User: A tyrosine at the start of a helix marks this site on a DUF3168 domain-containing protein from Methylobacteriaceae. My starting point is an 82-residue minibinder.

Target: MIYAGIAALLRADQQLSAVVGDRVYFLDAEQLGDYPDIIQYPSSGAPAETIEGAAPPWTRRISIECRGTTYAEAHRVGEHVLRILNNRVGLADDENIQACRVVSDVPLADDTSSIKRRVLDFRITHSPA

Starting binder: SGMTREELIKAIIKSLKNIEDAIESIEEMLEKIRKTIDELMKGKDPEEQIKKIIKYVRNILLFLKDIVENAKKIIEALEELQ

Predicted structure:
């Protein structure tokens, strides 16, 4: 599954791991209150139809939400994610990434939330390894 | 409902670290602005370079908010220690 592949790439990077540890989640955080972290989810709410009934390679738009307790923290997590994933090719767990490009970098919101978010959308072309 | 003295001191140290991180992020944005201005002066895609500079300046404004917010937390913690 591509989300497991992305998580493997992010967790393998020492600079990012030093900041977020293993806190890379799919859809929702398993443990609240431990920031910074990363949440992955489909950008367009893409259903599983791209998995069944279609032959690889598949192209998906995936959101990587970088969360921190300060604007600077959310910004820095996002910079690490960009360094690791943008223009990435190769093996990622049981997936082979053929192309991975950032297509949206939502600016940090100026709000009163205690948790700051930077959302990066990637277009990813992948197939089973 | 009050934090212990040790907890207040740890919160101050955390807030000081957050201020330091924000300053480092501002310095990064300033360097990116300088590089982007260099590209603008060379005539490279001026509309794109201006958009980048606006983005970097906007980020600086947010990092300044980190500083203000954490400075307020330090003052509050010091007042509670009195």
């Amino acid at each position: 599954m591509i989300y497991a592949g992305i998580a493997a790439l992010l967790r393998a990077d020492q600079q990012l791991s030093a900041v977020v540890g293993d806190r890379v989640y799919f859809l929702d955080a398993e443990q609240l209150g431990d920031y910074p972290d990363i949440i992955q989810y489909p950008s367009s709410g893409a259903p599983a139809e791209t998995i069944e009934g279609a032959a690889p390679p598949w192209t998906r738009r995936i959101s990587i939400e970088c969360r921190g307790t300060t604007y600077a923290e959310a910004h820095r997590v996002g910079e690490h994610v960009l360094r690791i994933l943008n223009n990435r090719v190769g093996l990622a767990d049981d997936e082979n990434i053929q192309a991975c490009r950032v297509v949206s970098d939502v600016p940090l919101a100026d709000d009163t939330s205690s948790i700051k978010r930077r959302v990066l959308d990637f277009r990813i072309t992948h197939s089973p390894a | 409902s009050g934090m212990t003295r040790e907890e207040l001191i740890k919160a101050i140290i955390k807030s000081l670290k957050n201020i330091e991180d924000a300053i480092e992020s501002i310095e990064e944005m300033l360097e990116k602005i300088r590089k982007t201005i260099d590209e603008l002066m060379k005539g490279k895609d001026p509309e794109e370079q201006i958009k980048k500079i606006i983005k970097y300046v906007r980020n600086i404004l947010l990092f300044l908010k980190d500083i203000v917010e954490n400075a307020k937390k330090i003052i509050e913690a010091l007042e509670e220690l009195q």

How do they meet?

Model: That tyrosine is the target's Tyr71. The binder's second helix rests Leu62, Phe63 and Asp66 against it, while the first runs past target Arg76 and Glu79. All structures and effects here come from a prediction model and may not reflect real binding.

User: Each mutant is built on, and compared with, the running best. Is M29F+K65R predicted to be favourable or unfavourable for binding?

Model: Unfavourable. On the first helix, Phe29 packs on target His75, which methionine only grazed. On the second, Arg65 keeps the salt bridge to target Asp110 but shifts its packing from there to Tyr71. Binder Ser25 gains a hydrogen bond to Arg76, while Lys32 loses its bridge to Glu79, which may outweigh the gains.

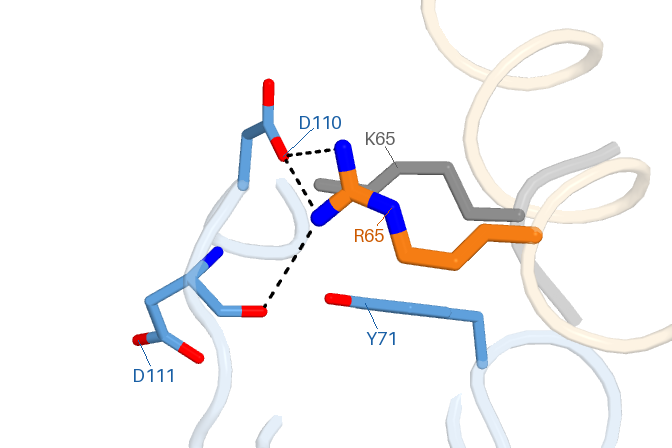
K65R beside target Tyr71, Asp110 and Asp111, with the old side chain gray, the new one orange and target residues blue. Each close-up shows one of several predicted models, with close polar atoms joined by dashes; the text counts only contacts that most of the models share.

User: Is A22V+E28Q+M29R likely to harm binding?

Model: Yes, likely very harmful: the model finds no reliable pose. All three lie on the first helix, where Ala22 brushed target Ala72, Met29 brushed His75, and Glu28 sat near the like-charged Glu79. Any relief of that repulsion is evidently not enough, and the cause cannot be singled out.

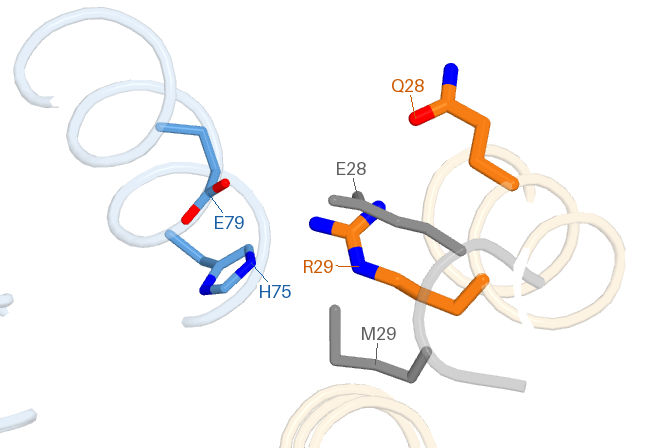
M29R and E28Q near target His75 and Glu79.

User: Do you expect S25V+M29D to push affinity up or down?

Model: Up, and it becomes the running best. Ser25 hardly reached target Ala72 and Arg76, whereas Val25 packs on Ala72 and His75. Asp29 makes no lasting contact, and binder Glu24 gains a salt bridge to Arg76. A small hydrophobic group plausibly suits this helix face, though the two mutations share the credit.

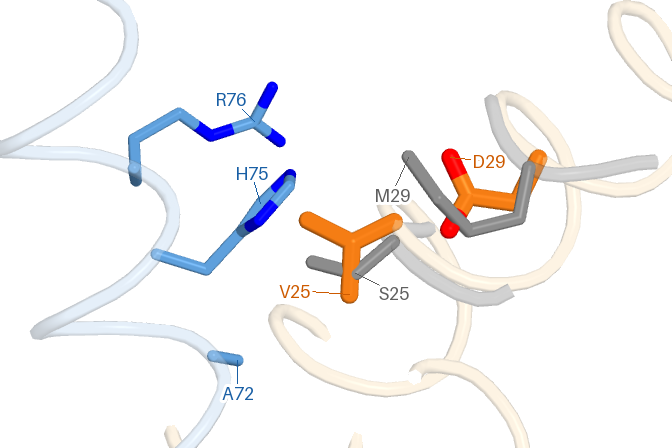
S25V and M29D with target Ala72, His75 and Arg76.

User: Does N59F improve complementarity with the target?

Model: Yes, predicted binding improves, and Phe59 is carried forward. On the second helix, asparagine only skimmed target His75. The ring packs on His75, Asp105, Pro107 and Arg118, apparently filling the space between the target's helix, loop and strand. Binder Lys55 now reaches Asp105 and Pro107, and Val25 reaches Arg76, although Leu62's packing and Lys65's bridge to Asp110 are lost.

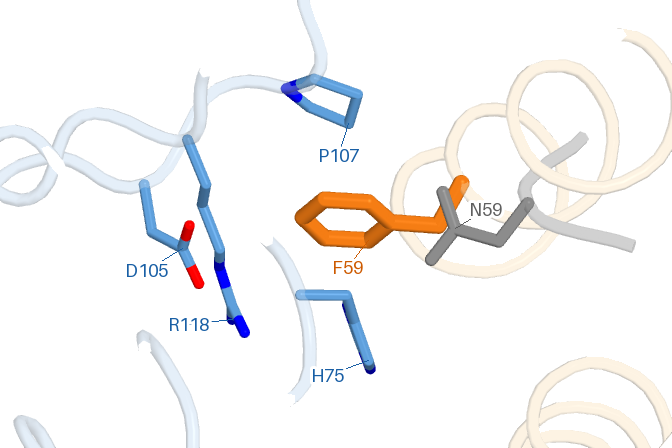
N59F among target His75, Asp105, Pro107 and Arg118.

User: Does the model rate E28K+K55S as favourable or unfavourable?

Model: Unfavourable. In the running best, binder Glu28 pairs with target Arg76, while Lys55 pairs with Asp105 and lies against Pro107. Neither replacement holds a contact. Binder Asp21 picks up a bridge to Arg76, but that seems too little to offset a reversed charge on one helix and a deleted charge on the other.

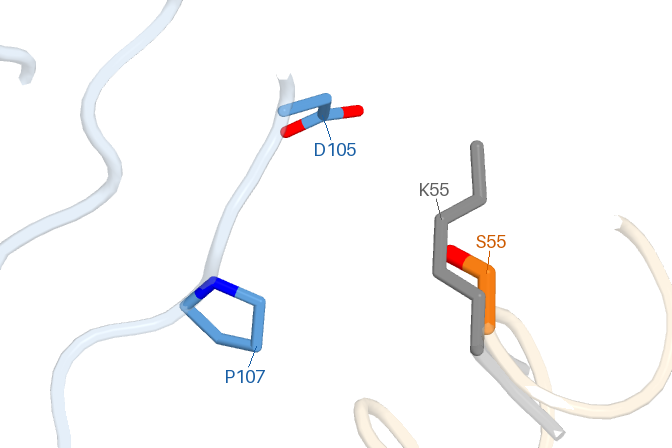
K55S beside target Asp105 and Pro107.

User: Would D21M+D29E+R58K be expected to hurt binding?

Model: No, it is likely beneficial, and this is the new running best. Met21 packs on target Ala72 and Glu73, where aspartate made little contact. The longer Glu29 hydrogen-bonds to His75, despite lying near Glu79, and Lys58 rests on Pro107 as arginine did. Binder Glu69 loses a bridge to Lys116. Better reach from the first helix may explain the gain, but no mutation is isolated.

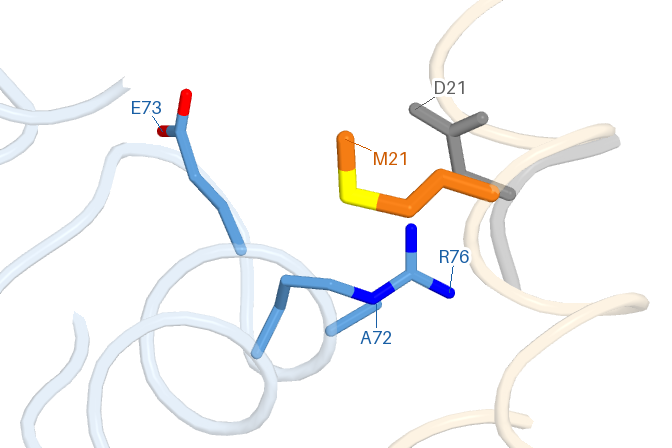
D21M with target Ala72, Glu73 and Arg76.

User: Which way does A22Y+F59L+D66H move predicted affinity?

Model: Sharply down, with no convincing pose. Binder Asp66 packed on target Thr70 and Tyr71 and hydrogen-bonded to the backbone of Tyr71 and Ala72. A carboxylate suits the exposed amide groups at a helix start, and histidine probably substitutes poorly. Tyr22 may also crowd Ala72, and Leu59 lacks the ring that reached from His75 to Pro107.

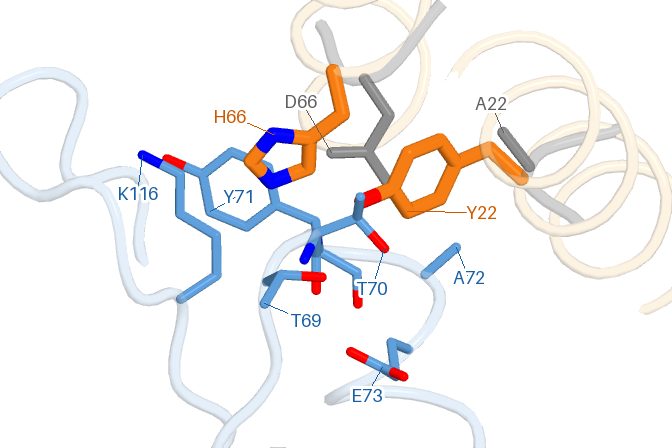
D66H and A22Y, laid onto the earlier design's pose, near target Thr70, Tyr71, Ala72 and Glu73.

User: Does V25Y+D66S make a better fit in the model?

Model: No, predicted binding worsens greatly, and the binder has no dependable placement. Val25 fitted against target Ala72, His75 and Arg76, where tyrosine may be too bulky. Serine at 66 is shorter than aspartate and uncharged, so it probably grips the target's backbone less well. Either could be responsible.

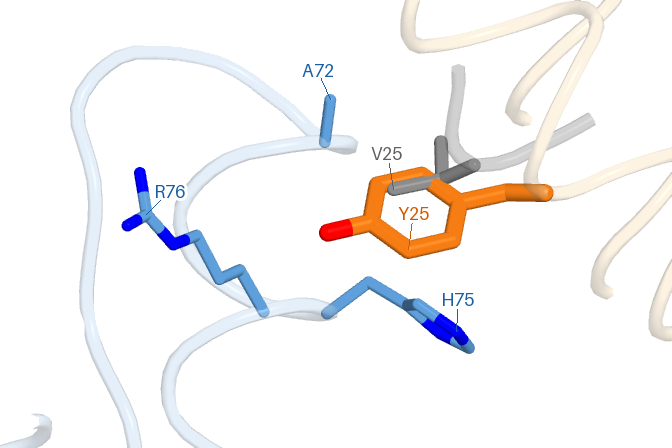
V25Y against target Ala72, His75 and Arg76.

User: Is the forecast for F63G+D66W favourable or unfavourable?

Model: Strongly unfavourable, and no clear binding mode emerges. Glycine removes the ring that covered target Tyr71, Ala72 and His75, and tends to weaken helices. Tryptophan cannot accept the backbone hydrogen bonds that Asp66 did. Both mutations plausibly undermine the hold on the start of the target's helix.

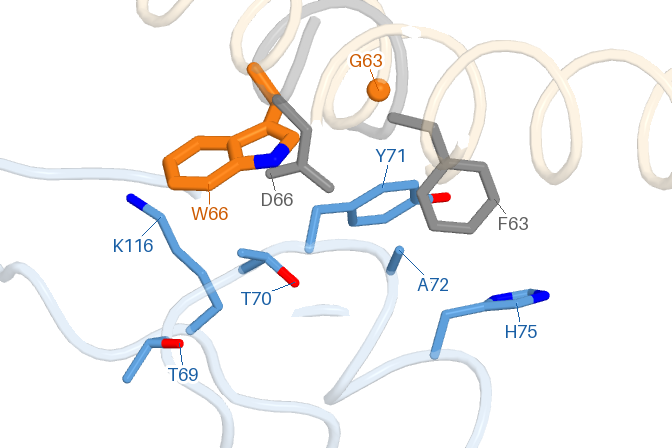
D66W and F63G near target Thr70, Tyr71, Ala72 and His75.

User: Is L62F likely to be harmful?

Model: Yes, the predicted loss is large. Binder Leu62 sits between target Tyr71 and the loop residues Pro107, Leu108 and Ala109. Phenylalanine keeps these contacts except Leu108, but binder Lys55 and Lys58 stop packing on Pro107, and Phe59 leaves Asp105. The larger, flat ring seems to prop the second helix away from the loop.

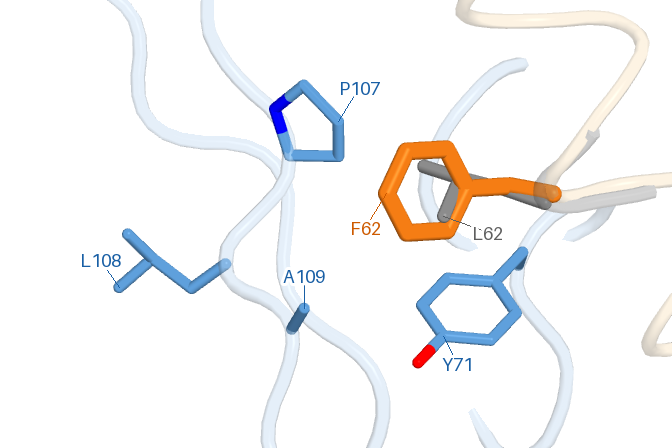
L62F with target Tyr71, Pro107, Leu108 and Ala109.

User: In your view, does L30A raise or lower the computed affinity?

Model: Neither, it seems, so the running best stays. Position 30 is on the first helix, and neither leucine nor alanine there makes a lasting contact with the target. Alanine also suits helices, which may be why the trimming is tolerated.

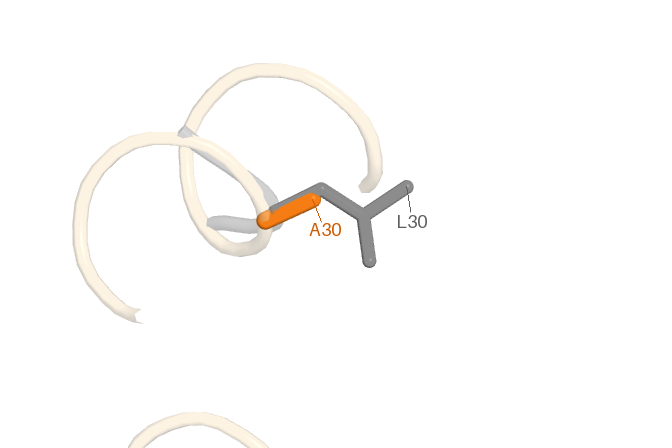
L30A, with no target residue close enough to draw.

User: Is E29M+F59N+K65Q expected to improve the interface?

Model: No, predicted binding falls a long way. Met29 trades the hydrogen bond to target His75 for packing. Asn59 merely brushes His75 and Pro107, and Gln65 gives up the packing on Tyr71 and the salt bridge to Asp111 that lysine now makes. Binder Lys55, Lys58 and Leu62 also stop packing on Pro107. Losing Phe59 probably matters, given its earlier gain alone.

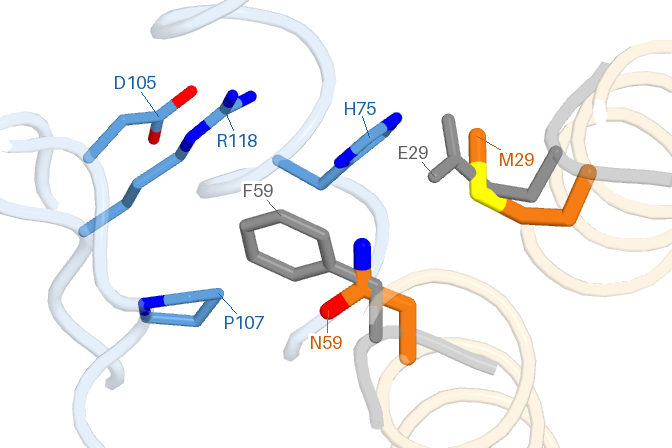
F59N and E29M with target His75, Asp105, Pro107 and Arg118.

User: Would you predict F59V+F63R+D66S to be favourable or unfavourable?

Model: Very unfavourable; the model cannot place the binder with confidence. The second helix loses both rings flanking target His75, along with the carboxylate that met the backbone of Tyr71 and Ala72. Valine is probably too short, and arginine brings charge to a largely nonpolar patch, but their effects cannot be separated.

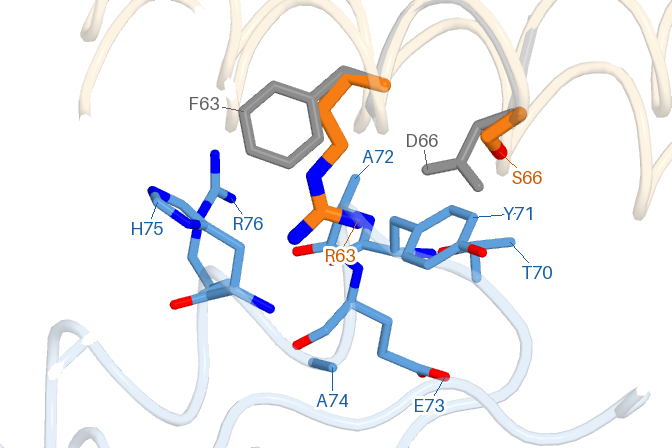
F63R and D66S, laid onto the earlier design's pose, along target Thr70 to Arg76.

User: Is F63G on its own likely to damage binding?

Model: Yes, likely harmful, though the binder still docks. Packing from position 63 on target Tyr71, Ala72 and His75 disappears. Binder Glu29 and Lys55 gain packing on His75 and Asp105 respectively, but Lys55 and Lys58 slip off Pro107, and Phe59 off Asp105. The milder loss suggests that D66W contributed when the two were paired.

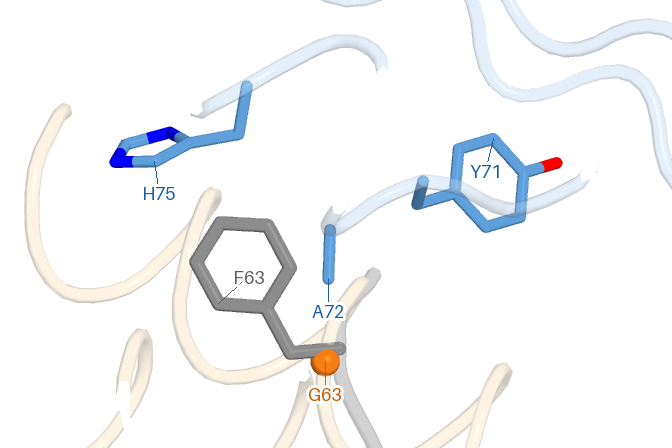
F63G facing target Tyr71, Ala72 and His75.

User: Does K55R+L62Y send the modelled affinity up or down?

Model: Far down. Arg55 only grazes target Asp105, losing lysine's salt bridge and its packing on Pro107. Tyr62 touches Tyr71, Pro107 and Ala109 but misses Leu108, while binder Lys58 leaves Pro107 and Phe59 leaves Asp105. This echoes L62F, suggesting that an aromatic ring fits poorly here, though Arg55 may add to the loss.

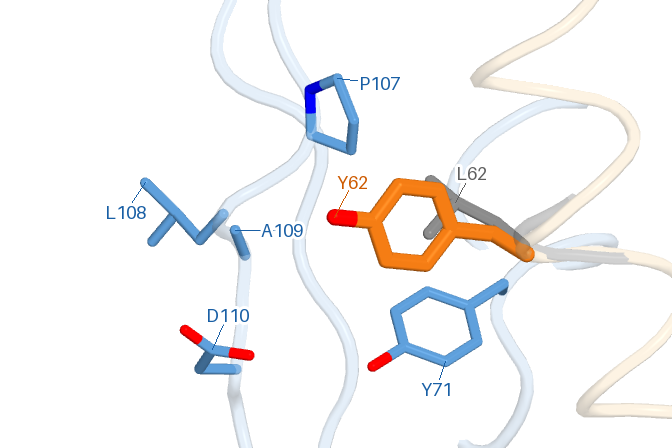
L62Y beside target Tyr71 and the loop from Pro107 to Asp110.

User: Does E29T+F63H improve the predicted complementarity?

Model: No, binding is expected to worsen greatly, and the pose shifts. Thr29 loses the hydrogen bond to target His75. His63 leaves the Tyr71 patch, hydrogen-bonding to Arg101 and the backbone of Val102, on which it also packs. Binder Lys32 and Lys55 lose their salt bridges, and Lys58 leaves Pro107. A polar ring may hold the original patch poorly, although Thr29 could share the blame.

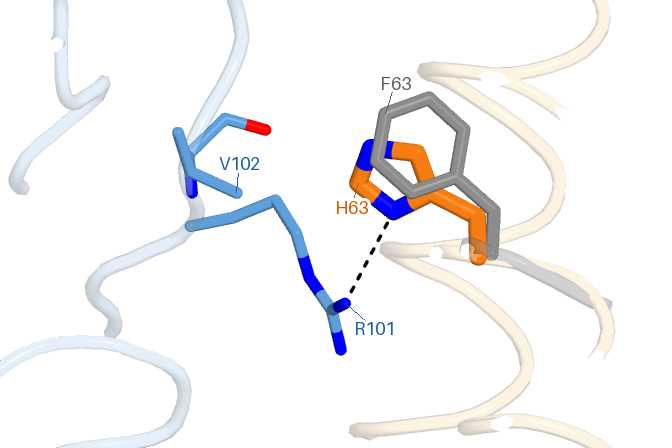
F63H near target Arg101 and Val102, with the old binder laid onto the new pose.

User: Which design is best overall?

Model: The one combining D21M+S25V+M29E+R58K+N59F. It is predicted to bind far better than the start, with a confidently modelled interface.

Best design: SGMTREELIKAIIKSLKNIEMAIEVIEEELEKIRKTIDELMKGKDPEEQIKKIIKYVKFILLFLKDIVENAKKIIEALEELQ

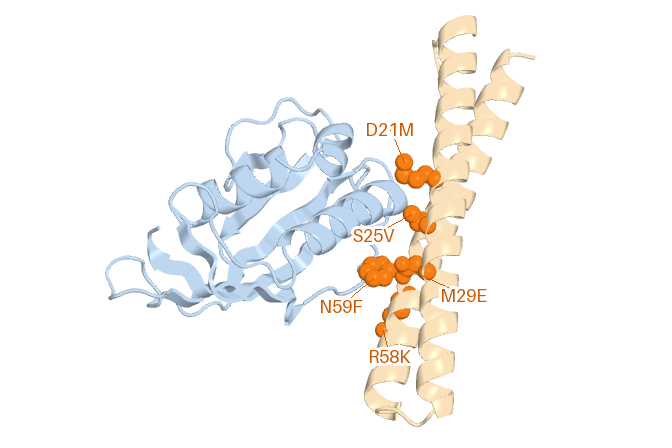
The final complex, with the target pale blue, the binder pale orange and side chains that differ from the start as orange spheres.

User: What does this target want from a binder?

Model: The predictions favour a closely fitted hydrophobic centre on the second helix: phenylalanine at 59 between target His75 and Pro107, leucine at 62 between Tyr71 and the loop, and phenylalanine at 63 over Tyr71, Ala72 and His75. Single mutations support each choice. They also favour aspartate at 66 against the start of the target's helix, though it is only ever replaced alongside other mutations.

On the first helix, with evidence only from combinations, they favour methionine at 21, valine at 25 and glutamate at 29 along target Ala72 to Arg76. Around the rim, the best design pairs binder Glu24 and Glu28 with Arg76, Lys32 with Glu79, Lys55 with Asp105, and Lys65 with Asp111.

The predictions argue against aromatic rings at 62 and small or polar side chains at 59 and 63, and, less firmly, against replacing Asp66, adding bulk at 22 or 25, or breaking the rim's charge pairs.